Designing a nanobody against ribosomal protein bS6

An arginine, long and positively charged, stands beside a patch of greasy side chains on the beta sheet of our target, the bacterial small ribosomal subunit protein bS6. Nothing here has been tested at the bench: structures and effects on binding alike come from computation.

The target sequence: MPIYESIFVCPPDLSTEELEELARKFEKIITQGQGKVISCNKLGRRKLGYEIKGYKEGFMYCLNFNSPPTLIAELEKNYRVTDKVIRHLIVKVDKKKLKEEKATSEESKDEEGKESPTSDV

The starting nanobody: QVQLVESGGGSVQAGGSLRLSCAASGYTDSIIATAWFRQAPGKGDERVAVIYSDFGYTNYADSVKGRFTISQDNAKNTVYLQMNSLKPEDTALYYCASLTRTSGDLTYENWGQGTQVTVSS

A model of the two together, with the target as the first chain:
Amino acid sequence: MPIYESIFVCPPDLSTEELEELARKFEKIITQGQGKVISCNKLGRRKLGYEIKGYKEGFMYCLNFNSPPTLIAELEKNYRVTDKVIRHLIVKVDKKKLKEEKATSEESKDEEGKESPTSDV
Amino acid sequence: QVQLVESGGGSVQAGGSLRLSCAASGYTDSIIATAWFRQAPGKGDERVAVIYSDFGYTNYADSVKGRFTISQDNAKNTVYLQMNSLKPEDTALYYCASLTRTSGDLTYENWGQGTQVTVSS
């Protein structure tokens, strides 16, 4: 399964409990969509590079997880409809290229264990 | 839409330092994140560092943590990788990639051609 990295930003006036509830909500969406949370890093209150929805600061979280690609649309939809998320991003953590060079060479993951006896990441 | 050009590679002895540059041109306001990847001979690609432009968040592969530093230049459109305490295992083709907000698939879309780093003992 691909590895994804997701950052979401919340308003600076949310309580710790509210922030933790949001993080748990998104982790649950991931696990219910057949994903697996690798980590949820609390990045704290940070200045934003520019104003977002009237905020110059926000609380930031970074989720790293494995999931089927089909989950990503659901997670993104949940970010979009959550008013307490003022910005979000989901990035596939890819190896190089992978668009330009034989983009199909790693696509056959269901055979990866068969071939290279070993490491297939 | 975005073009990336790496520079700063070369040969150094173990324990030495190099600074790589990733200069971006074109539609650079769309860049959300820039990452450095490397491909060592006979090995797969590894993301060694990432910087998110809007958030200032950085992350590193365990293999380089504490030795490499990613930063972005206030002169704009250039991301650096400062590589200290270099080891022969760091020998690789280093290339940068960017994620833009115009990407519909949330993947690194723009890739540089790479710059060779060779570390000799």
């Amino acid at each position: 399964m691909p590895i994804y990295e997701s950052i979401f930003v919340c308003p600076p006036d949310l309580s710790t409990e509210e922030l933790e509830e949001l993080a748990r909500k998104f982790e649950k969406i991931i696990t219910q969509g057949q994903g697996k949370v690798i980590s949820c890093n609390k990045l704290g209150r940070r200045k934003l590079g520019y104003e977002i929805k009237g905020y110059k600061e926000g609380f930031m979280y970074c989720l790293n997880f494995n999931s089927p690609p089909t989950l990503i649309a659901e997670l993104e939809k949940n970010y979009r409809v959550t008013d307490k998320v003022i910005r979000h991003l989901i990035v596939k953590v890819d190896k190089k290229k992978l668009k330009e060079e034989k983009a199909t060479s790693e696509e056959s993951k269901d055979e990866e264990g068969k071939e290279s006896p070993t490491s297939d990441v | 839409q975005v073009q990336l050009v790496e520079s700063g590679g070369g040969s150094v002895q173990a324990g030495g330092s190099l600074r790589l540059s990733c200069a971006a041109s074109g539609y650079t306001d769309s860049i959300i994140a820039t990452a450095w990847f490397r491909q060592a001979p006979g090995k797969g690609d590894e993301r060694v560092a990432v910087i998110y432009s809007d958030f200032g968040y950085t992350n590193y592969a365990d293999s380089v943590k504490g030795r490499f530093t990613i930063s972005q230049d206030n002169a704009k459109n250039t991301v650096y990788l400062q590589m200290n305490s270099l080891k022969p295992e760091d020998t690789a083709l280093y290339y940068c990639a960017s994620l833009t907000r115009t990407s519909g698939d949330l993947t690194y879309e723009n890739w540089g051609q790479g710059t060779q780093v060779t570390v000799s003992s």

Numbering runs sequentially along each chain, without an antibody scheme. The arginine is the target's Arg87, and the patch includes Ile7, Val9, Met60, Leu89 and Val91. The nanobody's CDR2 lies across this sheet, while CDR3 meets the strand bearing Lys92. Each step alters the best nanobody so far, the working design, and is compared with it.

Q: What happens with Y52Q, Y57W, L106I and Y108W together? In CDR2, Tyr52 hydrogen-bonds to the target's Glu5 and touches Ile7 and Leu89, while Tyr57 covers Ile7, Leu43 and Cys62. In CDR3, Leu106 pairs backbones with Lys92 and Tyr108 rests on Val91.

A: The variant is predicted to bind worse and is dropped. It cannot be placed reliably on the target, so we have no new contacts to read, and no single substitution can be blamed.

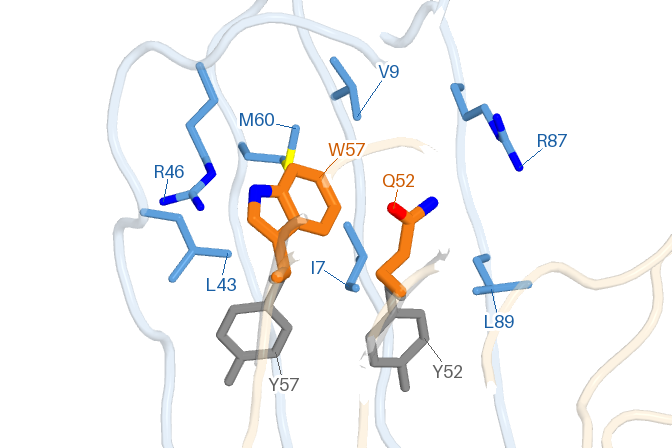
Y57W and Y52Q laid onto the earlier pose near target Ile7, Leu43 and Leu89, with old side chains gray, new ones orange and target residues blue. Only one of the repeated predictions is pictured each time, with dashes for its possible hydrogen bonds; a bond that most other predictions lack is treated as absent in the text.

Q: What does D54E do? Asp54, in CDR2, forms a salt bridge with the target's Arg87 and a backbone hydrogen bond with Gly49.

A: The modelled interaction hardly changes, and the working design stands. Glutamate keeps both links. As the pose shifts, the framework gains polar bonds to the target's Lys95 while the nanobody's Phe55 leaves Val9, changes that may offset each other.

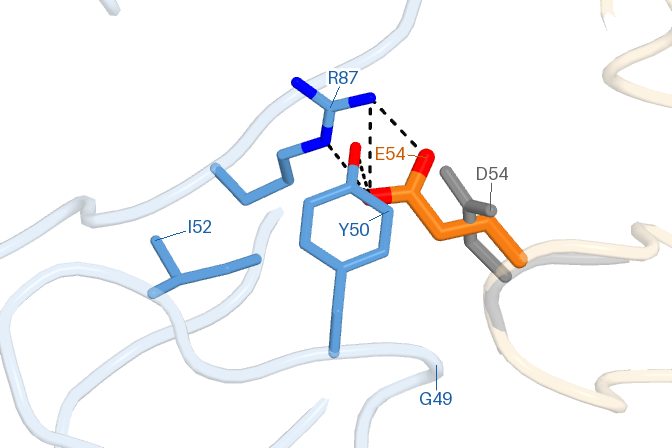
D54E with target Gly49, Tyr50 and Arg87.

Q: And F55V? Phe55, also in CDR2, lies against the target's Ile7, Val9, Met60, Arg87 and Leu89.

A: It is predicted to be tolerated, without gain, and is not kept. Valine reaches only Ile7 and Met60, and the nanobody's Ile32 slips off Leu89. The contacts do not explain why this costs so little.

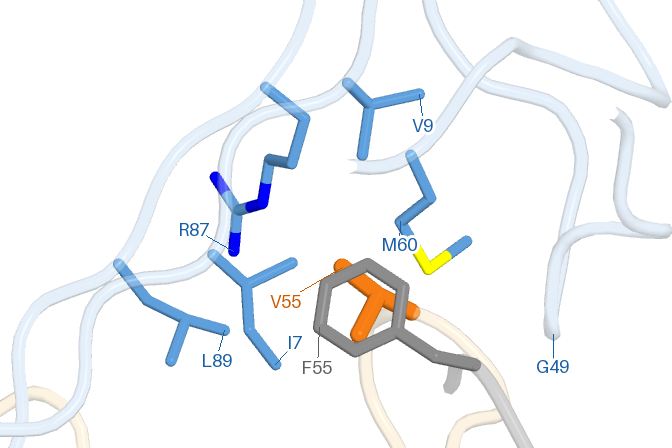
F55V among target Ile7, Val9, Met60, Arg87 and Leu89.

Q: What about I32V, in CDR1, where isoleucine touches the target's Leu89?

A: The predicted effect is neutral, so Ile32 stays. Valine still meets Leu89, suggesting that the extra carbon matters little. The framework gains polar bonds to the target's Lys95 and loses contact with Leu98.

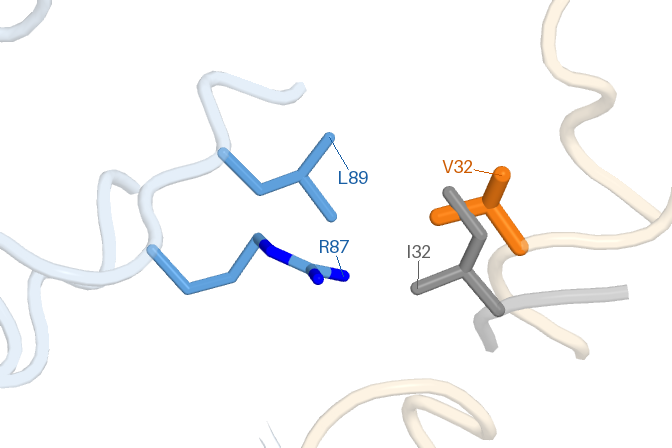
I32V near target Arg87 and Leu89.

Q: How do Y52K, F55S, R101K and L106Y fare together? Tyr52 and Phe55 cover the target's greasy patch, Leu106 pairs with Lys92, and Arg101 in CDR3 has no steady partner.

A: The calculation strongly disfavors the set, which is discarded. No dependable pose emerges. Replacing aromatic rings with charged or polar groups may spoil the hydrophobic packing, but the substitutions cannot be separated.

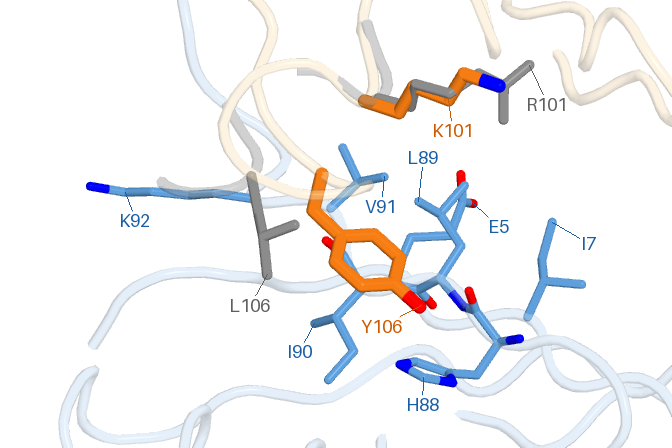
L106Y and R101K laid onto the earlier pose, with target Leu89, Ile90, Val91 and Lys92.

Q: What comes of Y57V with E109D? Tyr57 contacts the target's Ile7, Leu43 and Cys62, while Glu109 in CDR3 makes no lasting contact.

A: The pair is predicted to bind better and enters the working design. Val57 keeps Ile7 and Leu43 but gives up Cys62, and Asp109 remains unengaged. The nanobody resettles, bringing Tyr52 onto Val91 while Ile32 eases off Leu89 and Trp111 off Leu98. A smaller residue at 57 may allow better seating, though either substitution could be responsible.

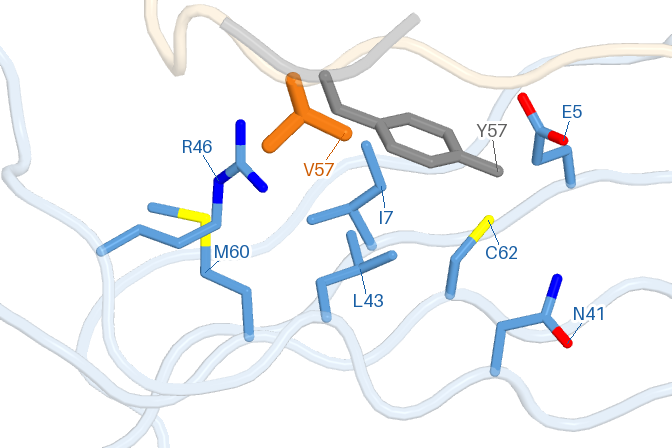
Y57V near target Ile7, Leu43, Arg46 and Cys62.

Q: What does D54E do in this background? Asp54 now leans on the target's Arg87 and forms a salt bridge with it.

A: The modelled interaction gets stronger, and Glu54 is carried forward. It retains the salt bridge, and also touches and hydrogen-bonds to the target's Tyr50. The longer side chain probably spans both partners in this pose. A substitution that is neutral in one background can thus matter in another.

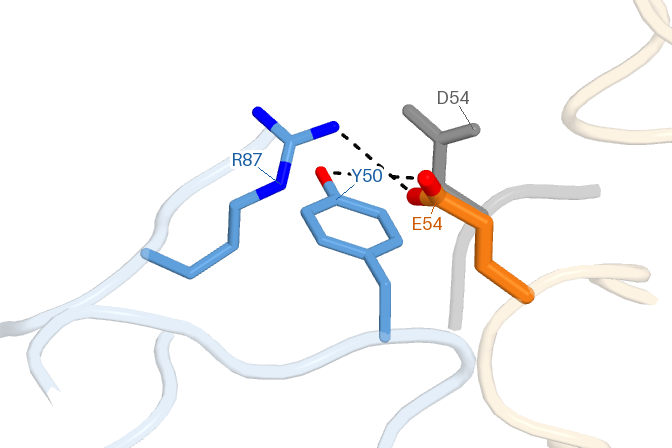
D54E with target Tyr50 and Arg87.

Q: What follows from Y52N with L106W? Tyr52 bonds to the target's Glu5 and covers Ile7, Leu89 and Val91. Leu106 touches Ile90 and pairs with Lys92.

A: The predicted effect is strongly negative, and neither is kept. The pose is too uncertain to read. Asparagine may be too small to replace the ring, or tryptophan too bulky for its place.

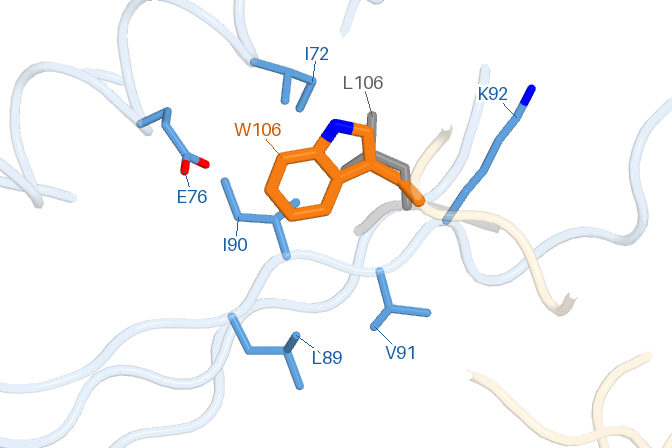
L106W laid onto the earlier pose near target Ile72, Glu76, Ile90 and Lys92.

Q: What about T107E, in CDR3, where threonine rests against the target's Lys92?

A: This is predicted to be advantageous and joins the working design. Glu107 keeps that contact, adds a salt bridge to Lys92 and reaches Lys96. A negative charge plausibly suits this lysine-rich stretch of the target.

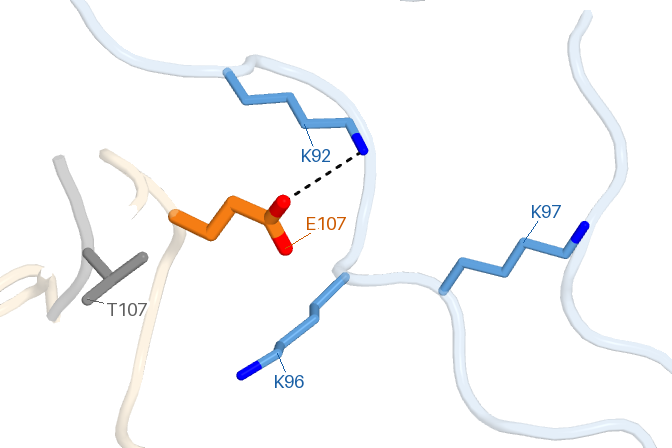
T107E with target Lys92, Lys96 and Lys97.

Q: How do F55Y and Y108R work out? Phe55 sits against the target's Ile7, Val9, Met60 and Arg87, and Tyr108 against Val91.

A: The variant is predicted to bind much worse and is set aside. It has no trustworthy pose. A hydroxyl in the greasy patch could be costly, as could an arginine close to the target's lysines, but this step cannot tell us which.

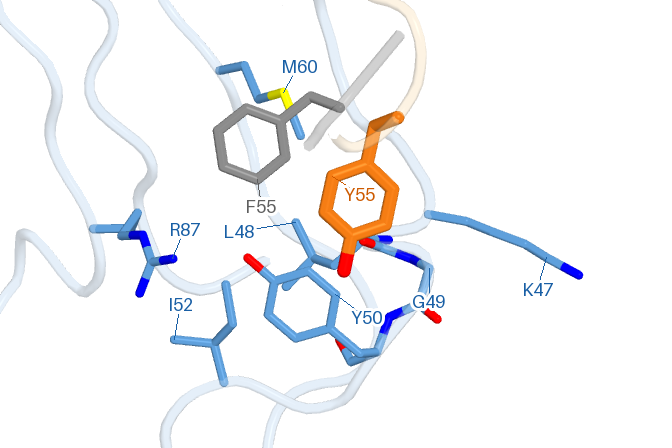
F55Y laid onto the earlier pose near target Leu48, Tyr50, Met60 and Arg87.

Q: What does L106G do? Leu106 meets the target's Ile90 with its side chain and Lys92 with its backbone.

A: The modelled interaction gets weaker, so leucine stays. Glycine preserves the backbone hydrogen bond but loses Ile90. The side chain therefore seems to contribute in its own right, and glycine may also loosen the loop.

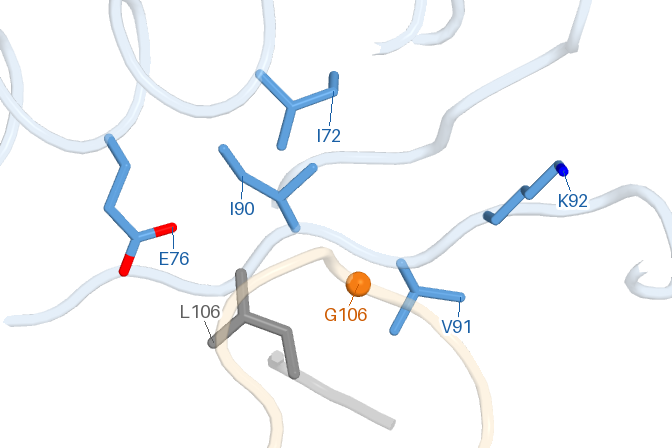
L106G near target Ile72, Ile90 and Lys92.

Q: And F55P, replacing the ring that contacts the target's Ile7, Val9, Met60 and Arg87?

A: It is predicted to be very damaging and is not adopted. Proline touches only Met60. Since valine is tolerated here in the starting design, small size is probably not the whole story; proline's rigid backbone may distort the CDR2 turn.

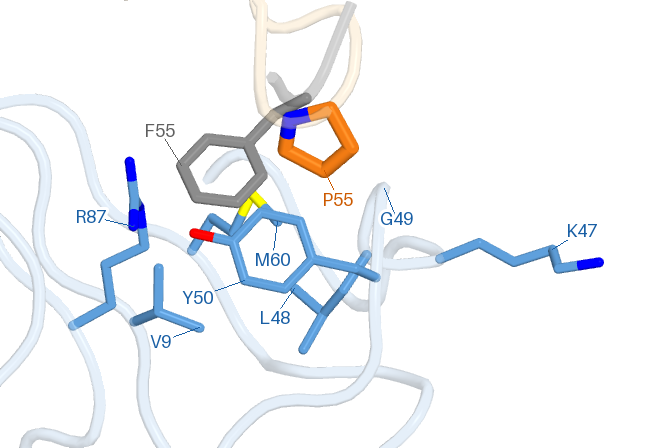
F55P near target Val9, Met60 and Arg87.

Q: What happens with Y52H, E54I, G56S and Y108V? Tyr52 holds the target's Glu5 and the nearby patch, Glu54 links Tyr50 and Arg87, and Tyr108 touches Val91. Gly56 in CDR2 has no regular partner.

A: The combination is heavily disfavored by the calculation, and the working design is unchanged. Its position on the target is unresolved. Isoleucine cannot form the salt bridge to Arg87, which is one possible cause among several.

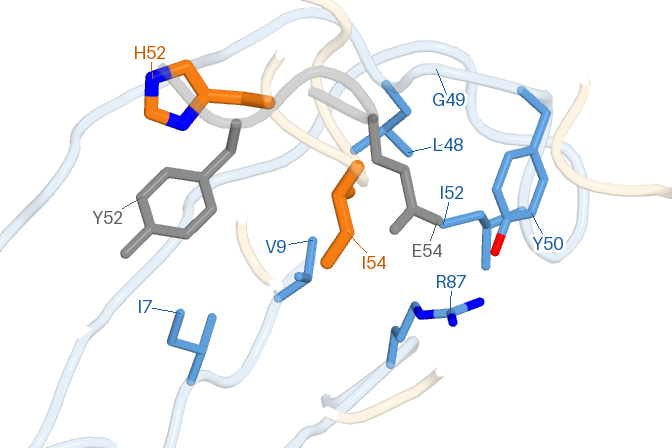
E54I and Y52H laid onto the earlier pose near target Ile7, Tyr50 and Arg87.

Q: How about I32L, F55W, T102S and D105N? Ile32 grazes the target's Leu89, and Phe55 contacts Ile7, Val9, Met60 and Arg87. In CDR3, Thr102 has no stable contact and Asp105 only brushes Lys96.

A: The predicted effect is positive, and all four are carried forward. Trp55 keeps Ile7, Met60 and Arg87, and exchanges Val9 for Leu48. Leu32 skims Arg87 and Leu89, while Ser102 and Asn105 make no steady contact. The shifted pose also brings Leu106 onto the target's Ile72. The broader ring may cover the patch better, but the credit belongs to the group.

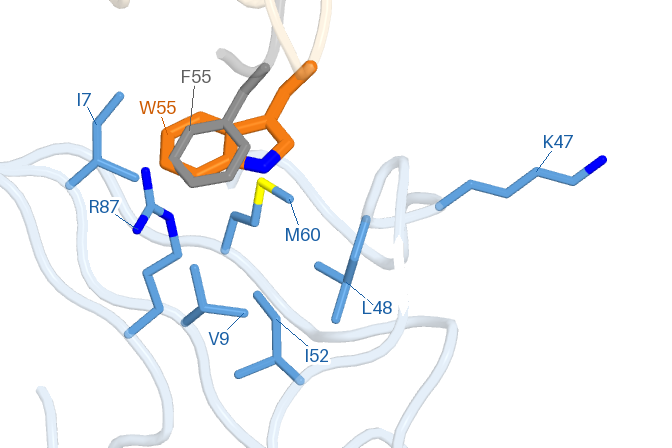
F55W among target Ile7, Leu48, Met60 and Arg87.

Q: What does L106Y do on its own? Leu106 now touches the target's Ile72 and Ile90 and pairs backbones with Lys92.

A: It is predicted to bind better and is kept. Tyr106 retains those contacts and reaches Glu76 on the target's helix, hydrogen-bonding to it. A greasy ring with a polar tip appears to suit this spot. Elsewhere, Glu107 regains Lys96, and the nanobody's Arg101 is no longer near the like-charged Arg87. L106Y also appears in the disfavored fifth step, a reminder that a group's outcome does not settle each member's worth.

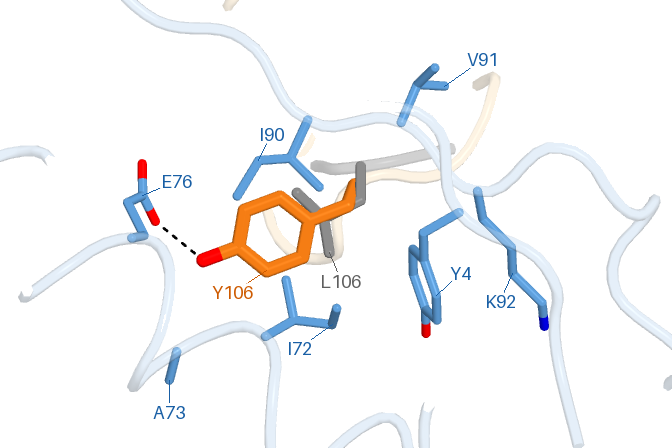
L106Y with target Ile72, Glu76, Ile90 and Lys92.

That variant is the best overall, carrying I32L, D54E, F55W, Y57V, T102S, D105N, L106Y, T107E and E109D. It is predicted to bind far better than the start, with a confidently modelled interface.

The final nanobody: QVQLVESGGGSVQAGGSLRLSCAASGYTDSILATAWFRQAPGKGDERVAVIYSEWGVTNYADSVKGRFTISQDNAKNTVYLQMNSLKPEDTALYYCASLTRSSGNYEYDNWGQGTQVTVSS

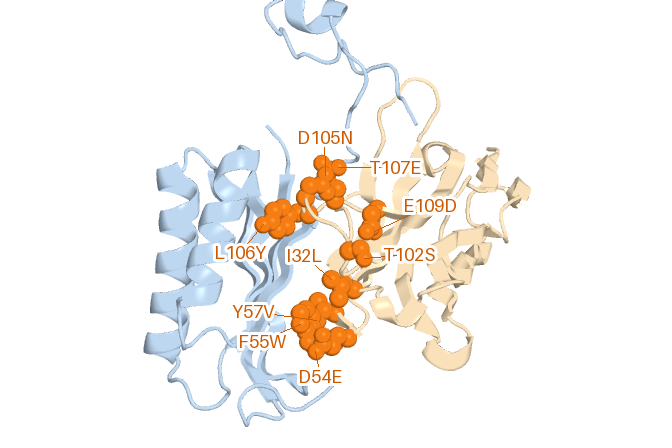
The final complex, with the target pale blue, the nanobody pale orange and side chains that differ from the start as orange spheres.

So what does this target want? The predictions favor hydrophobic cover over its sheet, supplied by the nanobody's Tyr52, Trp55, Val57, Leu99 and Tyr108. Position 55 accepts phenylalanine or tryptophan, and even valine in the starting background. Around that patch, they favor glutamate at 54 for the target's Arg87 and Tyr50, and glutamate at 107 for Lys92. At 106 they favor tyrosine, which joins the target's Ile72, Ile90 and Glu76 while its backbone pairs with Lys92. The framework's Arg47 and Asp45 add salt bridges to the target's Glu5 and Lys95, though neither position is varied.

The predictions argue against proline at 55 and glycine at 106. They also suggest leaving Tyr52 and Tyr108 in place: every variant that replaces either is predicted to bind worse, although neither is ever changed alone.